# Design review: a minibinder for a Mop domain-containing protein

Target, a Mop domain-containing protein or one domain of it: MKVSARNVFEGIVGSVHSGTVNAEVGIELPSGDKLVAVITLESVKSLQLTPGKPVLALIKAPWVMLMTDASGIRLSARNCLAGKVTSVNAGAVNAEVVVTLPGGTELTAIVTNDAVAELGLAPGVAASAVIKASNIILGVPA

Starting binder, 86 residues: DNDSRESRERYDEDSEELARELIELFEAVIRMGTPSDERAARLRRFAARVYKAIKNEDIDASELKIIKRLLERALEKLKERKKRKQ

In silico complex, binder last:
């Protein structure tokens, strides 16, 4: 598989919680890091997602928001993943920032150079990756 | 149709071999590291969850091959990390 998404994670389905229209799917990575996706019930059925099945999670780098100093705020985003910045690679306008989660999972975000400066993003800095669950695309390996 | 028959027989033997390989892999992961090695502990918990899923859910042979490769890669990454730390 060849995709332009910078974040491709292989794991298993940990849980499926079906609502009226959508389902919340927990994804467990071998690192122990976890992701939550929200997809339609039809997608759960067509991909045959059940606990234990292998699954791919795809997240475009611009859809990864970075946050520092999250104290006093609760977010509706289902993925607020605390980690540490391990690299910052600035381009002309935007920077590619990697946040490493406690299990070693690396998440790549694309943010503006101004955001890097405003948030003080540098290797070693604590930062959370914030990802809306509906922005995670799930696939099944062939 | 001799090729079809031989392919089915090899497939059955490959499925049995896959099961044996998975058992050995689970044993290797379970014995990896010490209680204080957090990344090893995380991989052991993941492997335990996979083991329970295989026993309790309908996971087919192609899915088991994918899971096996996933565990192998994770185990190899952990071993490489430990070599650098030694």
């Amino acid at each position: 598989m060849k995709v332009s998404a910078r974040n491709v994670f292989e794991g298993i389905v940990g849980s499926v919680h079906s609502g009226t229209v959508n389902a919340e799917v927990g994804i467990e990575l071998p690192s122990g890091d976890k992701l939550v996706a929200v997809i339609t019930l039809e997608s759960v059925k067509s991909l045959q997602l059940t606990p234990g099945k292998p699954v791919l999670a795809l997240i475009k780098a611009p859809w990864v928001m970075l946050m520092t100093d999250a104290s006093g705020i609760r977010l509706s985003a289902r993925n607020c993943l605390a980690g540490k910045v391990t690299s910052v690679n600035a381009g002309a306008v935007n920077a590619e920032v990697v946040v490493t989660l406690p299990g070693g999972t690396e998440l790549t975000a694309i943010v503006t150079n101004d955001a890097v400066a405003e948030l003080g993003l540098a290797p070693g800095v604590a930062a959370s990756a914030v990802i809306k669950a509906s922005n995670i695309i799930l696939g099944v390996p062939a | 149709d001799n090729d079809s028959r031989e392919s089915r027989e090899r497939y059955d033997e490959d499925s049995e071999e896959l099961a044996r390989e998975l058992i050995e892999l689970f044993e290797a992961v379970i014995r990896m590291g010490t209680p204080s090695d957090e990344r090893a502990a995380r991989l052991r918990r993941f492997a335990a969850r996979v083991y329970k899923a295989i026993k309790n859910e309908d996971i087919d042979a192609s899915e088991l091959k994918i899971i096996k490769r996933l565990l192998e890669r994770a185990l190899e990454k952990l071993k490489e990390r430990k070599k650098r730390k030694q």

The site is mostly strand surface, where the target's nonpolar Ile12, Pro30 and Pro54 sit alongside charged Glu10, Glu28 and Lys53. The binder covers it with helices 2 and 3 and their connecting loop.

All structures and binding verdicts here come from computation, not experiment. Each mutant makes three swaps in the binder and is compared with the baseline, the best design so far.

## Helix 2 and its neighbors

The first mutant combines V50I and A53Y in helix 2 with S62A in helix 3. Val50 rests on target Ile12, Ala53 grazes target Gly52, and Ser62 has no lasting contact. The set is predicted to be harmless but no better, so the baseline stays. In a shifted pose, Ile50 still meets target Ile12 and Tyr53 reaches target Thr50, Gly52, Lys53 and Pro54. Extra contact alone does not guarantee a gain.

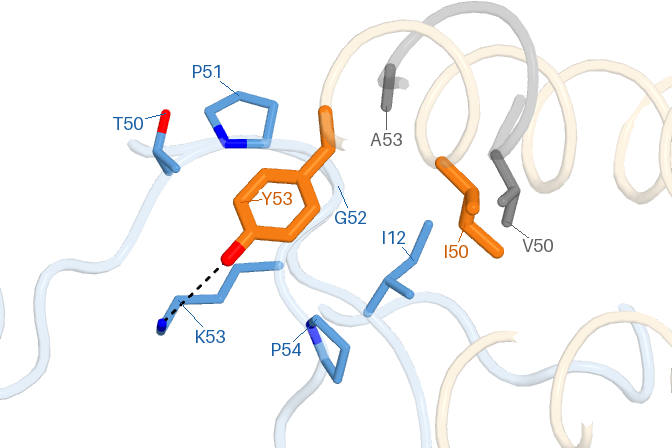
A53Y and V50I, old side chains gray and new ones orange, with target Ile12 and Thr50 through Pro54 in blue. Only one of the repeated predictions is pictured each time, with dashes for its possible hydrogen bonds; the text follows the consensus of the predictions, so the two can differ.

F46Y, A53L and L70E alter the ring lying across target Ile12 and Glu28 through Pro30, the alanine near target Gly52, and a helix 3 leucine on target Glu10, Gly11 and Pro30. This mutant is far less likely to bind, by the model, and has no reliable placement. Setting a carboxylate beside target Glu10 plausibly contributes.

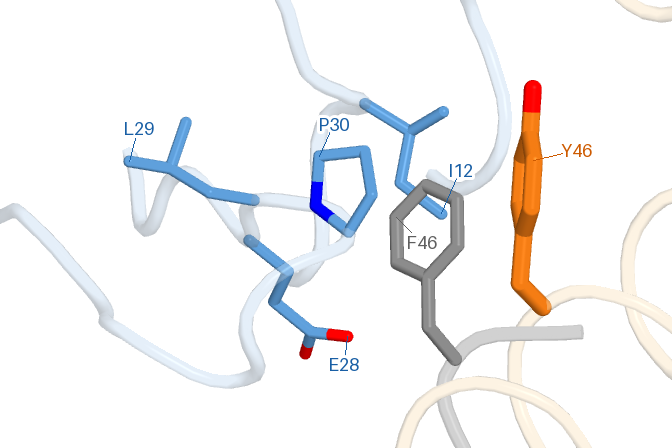
F46Y overlaid on the baseline pose, with target Ile12, Glu28 and Pro30.

Next come R42L, E57W and I66Y. Arg42 forms a salt bridge with target Asp33, loop residue Glu57 brushes target Pro51, and Ile66 in helix 3 touches target Pro54 and Pro141. The swaps are expected to reduce affinity sharply. No dependable complex emerges; lost charge pairing and added bulk are both suspects.

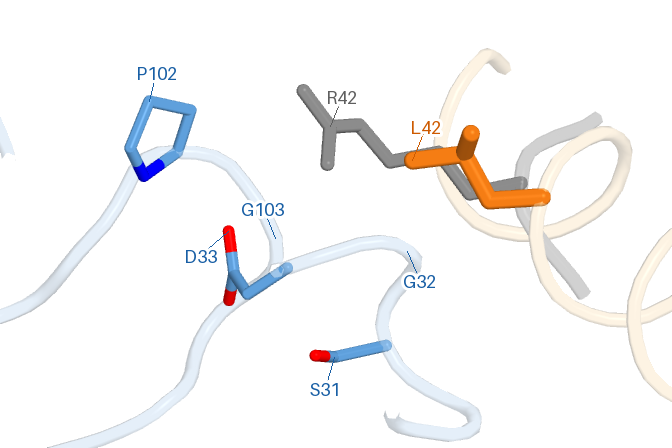
R42L beside target Ser31, Gly32 and Asp33.

## Helix 3 and the target's prolines

E63A, I66T and A74K replace the binder's salt bridge partner for target Lys53, its isoleucine on target Pro54 and its alanine against target Pro30. Together they are predicted to be very harmful. The binding mode is unresolved, perhaps because helix 3 gives up both charge pairing and nonpolar surface.

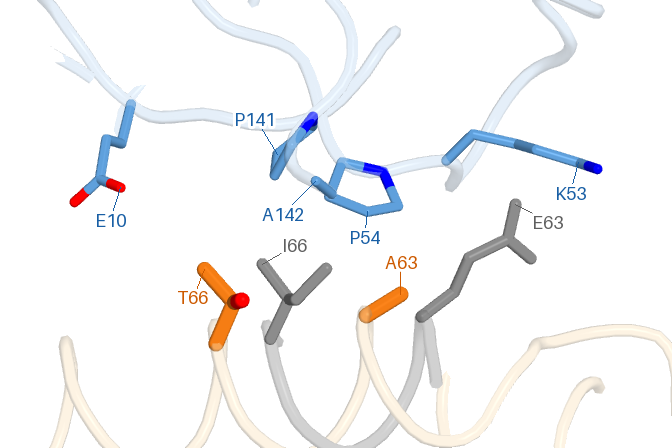
E63A and I66T overlaid on the baseline pose, with target Lys53, Pro54 and Pro141.

R39Q, L43F and I66W change residues touching target Gly103, Pro30 and Pro54, respectively. By the model, binding becomes much less likely. Gln39 hydrogen-bonds to target Asp33, Phe43 stays on target Pro30, and Trp66 adds target Glu10 and Leu56. However, binder Arg42 loses its hydrogen bond to target Ser31 and leaves target Pro102 and Gly103, which may offset those gains.

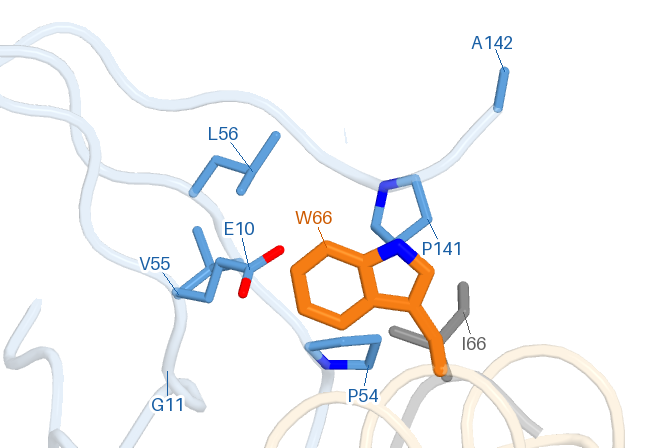
I66W among target Glu10, Pro54, Leu56 and Pro141.

D58N, I67L and A74K affect a loop aspartate skimming target Lys53, an isoleucine on target Pro54 and the alanine on target Pro30. A large loss of affinity is expected, and the binder finds no convincing position. Both mutants containing A74K fare badly, suggesting little room for lysine, though neither isolates it.

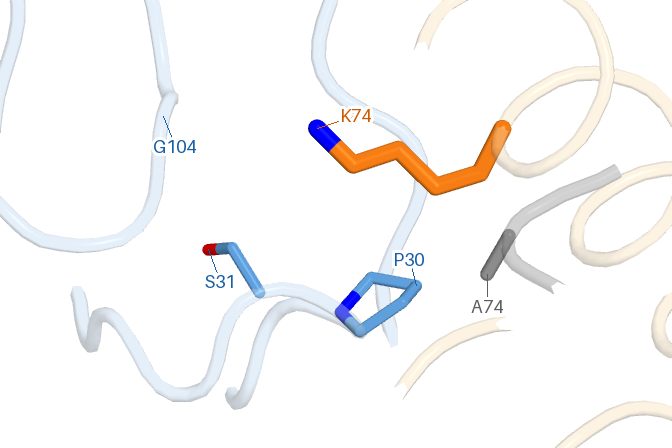
A74K near target Pro30, Ser31 and Gly104.

R42I, L43Y and A53S edit helix 2 where it meets target Asp33, Pro30 and, faintly, Gly52. The combination is predicted to be strongly harmful. Without a trustworthy structure, the missing arginine and a bulky tyrosine at the proline are only possible causes.

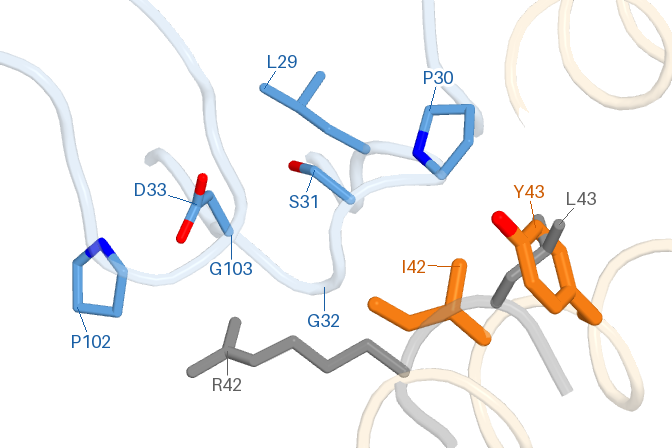
R42I and L43Y overlaid on the baseline pose, with target Pro30, Ser31 and Asp33.

## Across the target's Glu10 and Ile12

E63D, I66S and L70I change helix 3 at its contacts with target Lys53, Pro54 and Glu10, respectively. This mutant is less likely to bind, by the model. The binder shifts and Asp63 keeps the salt bridge, but Ser66 loses target Pro141 and Ile70 trades target Gly11 and Pro30 for Pro54. Thinner nonpolar packing probably contributes.

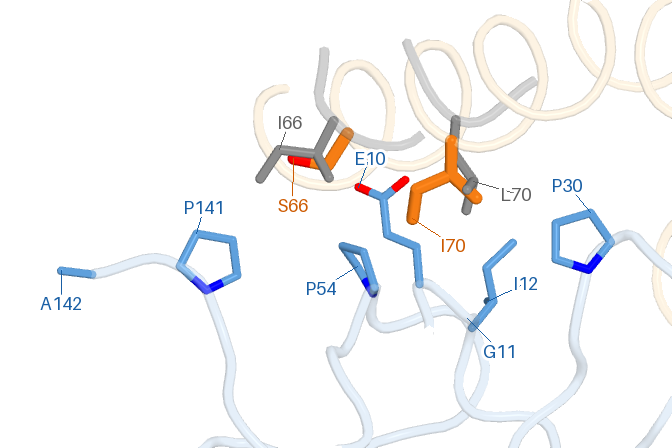
L70I and I66S with target Glu10, Pro30, Pro54 and Pro141.

R39Y, F46V and L70S replace the arginine on target Gly103 and two side chains sharing target Pro30. Affinity is expected to fall steeply, and no clear pose results. Shrinking positions 46 and 70 together may leave the nonpolar patch poorly covered.

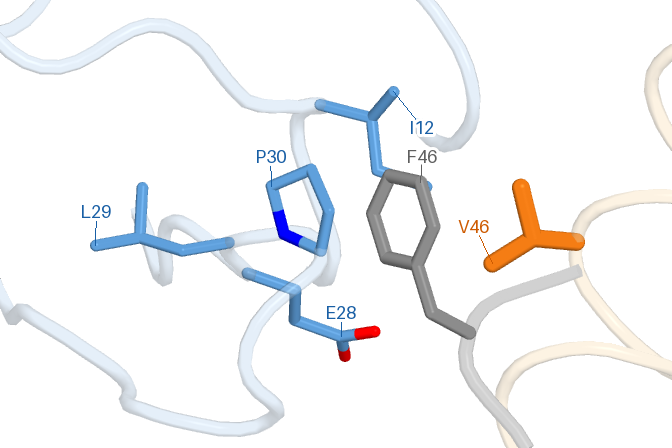
F46V overlaid on the baseline pose, with target Ile12, Glu28 and Pro30.

L43A, E57S and R73T shorten the leucine on target Pro30, the glutamate near target Pro51 and the arginine paired with target Glu10. The model finds this mutant far less likely to bind and cannot place it reliably. Losing packing and a salt bridge at once could account for that.

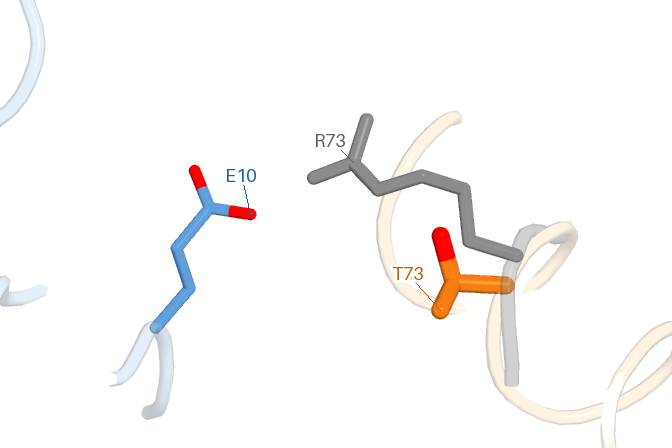
R73T overlaid on the baseline pose, with target Glu10.

F46S, I66M and I67L remove the ring over target Ile12 and exchange both isoleucines on target Pro54. This set is expected to enhance affinity, and all three swaps enter the baseline. In a shifted pose, Met66 spans target Glu10, Pro54, Val55, Leu56 and Pro141, while Leu67 bridges target Ile12 and Pro54. Ser46 makes only light contact, and binder Phe26 in helix 1 now reaches target Ile12. Flexible methionine and the vacated ring space may let the helices settle better, but no single swap can take the credit.

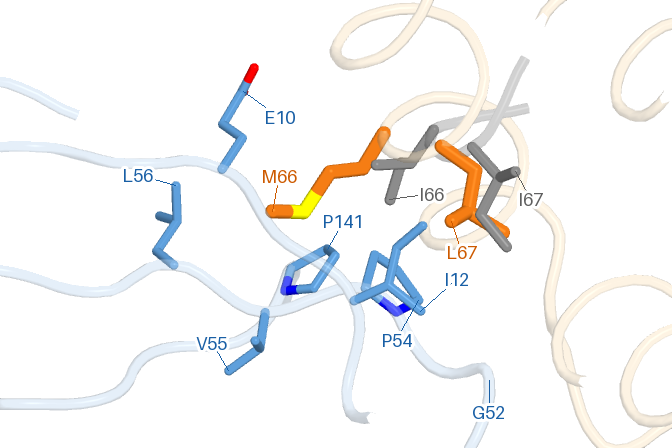
I66M and I67L against target Ile12, Pro54, Val55 and Leu56.

M32L, L43Q and L70V involve a helix 1 methionine without stable target contact, a leucine on target Pro30 and Gly32, and another now covering target Glu10 through Ile12 and Pro30. They are predicted to be very harmful. Leu32 stays unengaged, Gln43 hydrogen-bonds to the backbone of target Pro30, and Val70 keeps the same partners, so the contacts leave the loss largely unexplained.

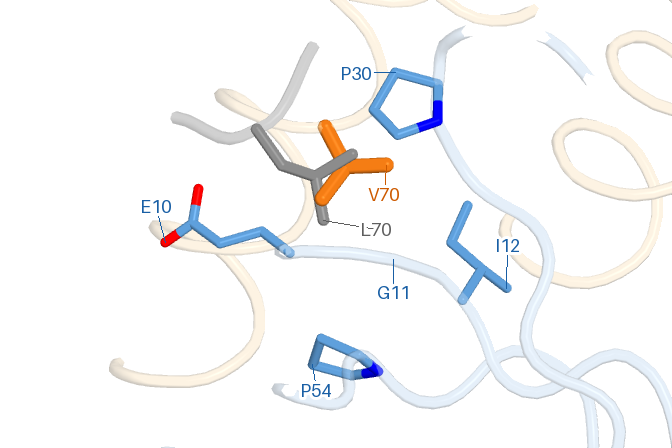
L70V with target Glu10, Gly11, Ile12 and Pro30.

## The target's Lys53 and the surrounding strands

R49T, D58S and E63L replace an arginine hydrogen-bonded to the backbone of target Gly14 and two acidic residues holding target Lys53. Binding is much less likely, by the model. Thr49 retains only target Pro51, Ser58 loses the loop's backbone hydrogen bond, and Leu63 packs without a salt bridge. The weakened polar hold on target Lys53 is a likely cost.

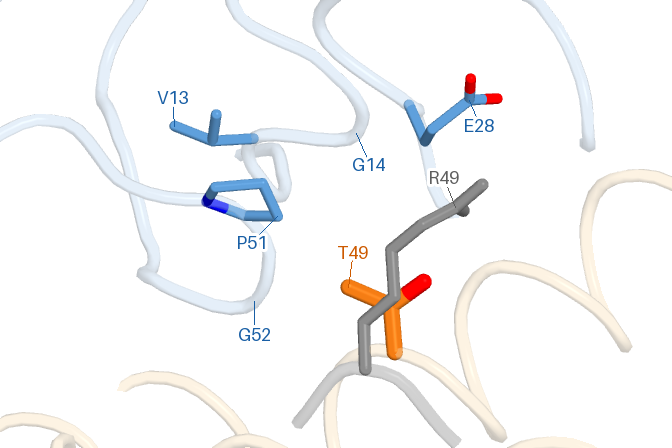
R49T near target Gly14, Pro51 and Gly52.

E63D, L70W and R81G alter the partner of target Lys53, the leucine over target Gly11 and an arginine grazing target Gly103 and Gly104. They are expected to reduce affinity greatly. Asp63 keeps its salt bridge and Trp70 hydrogen-bonds to the backbone of target Glu28, but binder Phe26 loses target Ile12. The large indole may disturb neighboring packing, and glycine may loosen the helix.

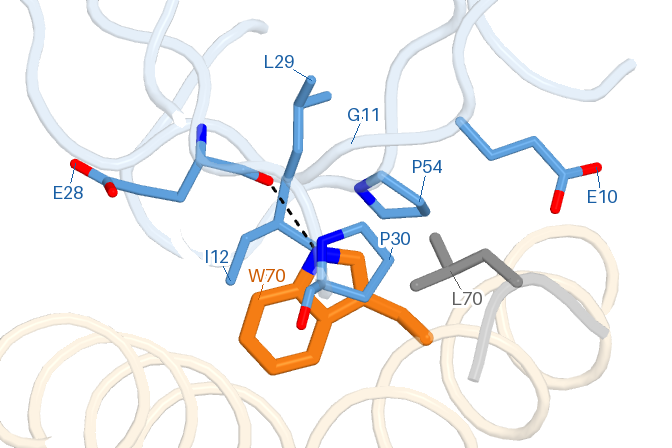
L70W among target Gly11, Ile12, Glu28 and Pro30.

D58W, S62V and M66I change the loop residue bonded to target Lys53, a serine brushing target Pro141 and Ala142, and the methionine reaching target Leu56. The result is predicted to be strongly harmful. Trp58 loses the hydrogen bond, Val62 has no lasting partner, and Ile66 covers only target Pro54 and Pro141. Branched isoleucine seems to lack methionine's reach, although the loop swap may matter too.

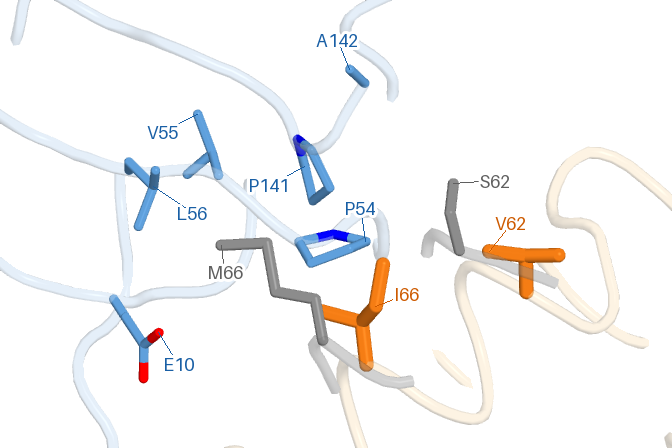
M66I and S62V with target Pro54, Leu56, Pro141 and Ala142.

R39I, R49N and A53L all lie in helix 2, where Arg39 touches target Gly32 and Pro102, Arg49 meets target Gly14 and Pro51, and Ala53 skims that same proline. This mutant is more likely to bind, by the model, and becomes the baseline. Ile39 keeps target Gly32, Asn49 keeps target Pro51, and Leu53 rests against target Gly52 and Lys53. The leucine's packing may outweigh contacts lost here and at binder Leu43 and Val50, though its effect is not isolated.

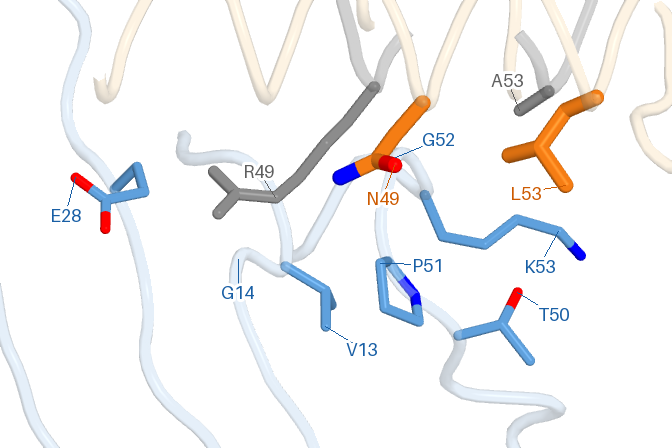
R49N and A53L with target Gly14, Pro51, Gly52 and Lys53.

M66F, L67Y and A74L enlarge two side chains on target Pro54 and the alanine on target Pro30. A steep drop in affinity is expected, so the baseline stands. No credible pose is found, possibly because this face of helix 3 cannot accommodate so much bulk.

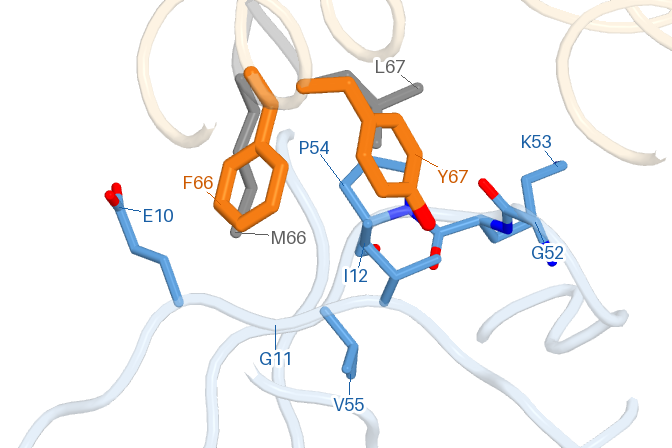
M66F and L67Y overlaid on the baseline pose, with target Ile12, Pro54 and Val55.

## The whole interface

The best design carries R39I, F46S, R49N, A53L, I66M and I67L. It has a confidently modelled interface and is predicted to be far more likely to bind than the start.

Its sequence: DNDSRESRERYDEDSEELARELIELFEAVIRMGTPSDEIAARLRRSAANVYKLIKNEDIDASELKMLKRLLERALEKLKERKKRKQ

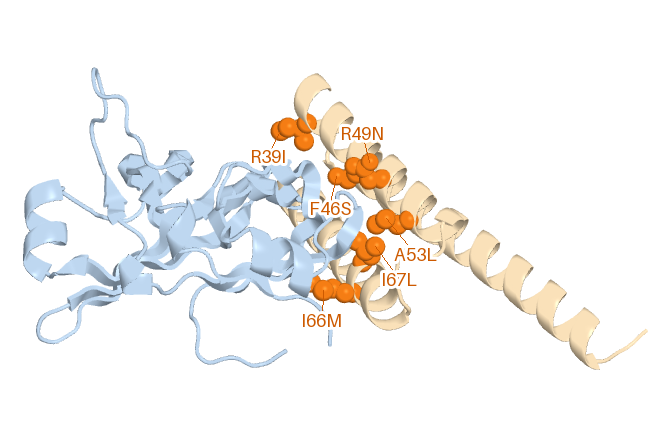
The final complex, with the target pale blue, the binder pale orange and side chains changed from the start as orange spheres.

The predictions favor a nonpolar, nonaromatic face on binder helix 3: flexible Met66 along target Pro54 through Leu56, Leu67 and Leu70 around target Ile12, and small Ala74 against target Pro30. Polar contacts frame it, with binder Asp58 and Glu63 holding target Lys53, binder Arg69 and Arg73 pairing with target Glu10, and binder Arg42 with target Glu28. On helix 2, they favor keeping Leu43, and a small residue at 46 and leucine at 53 each belong to a helpful combination.

Because the swaps come in groups, advice on single positions is tentative. The predictions argue against aromatic rings at binder position 66, larger residues at 74, replacing Leu43 or Leu70, and removing the charges at 42, 63 or 73.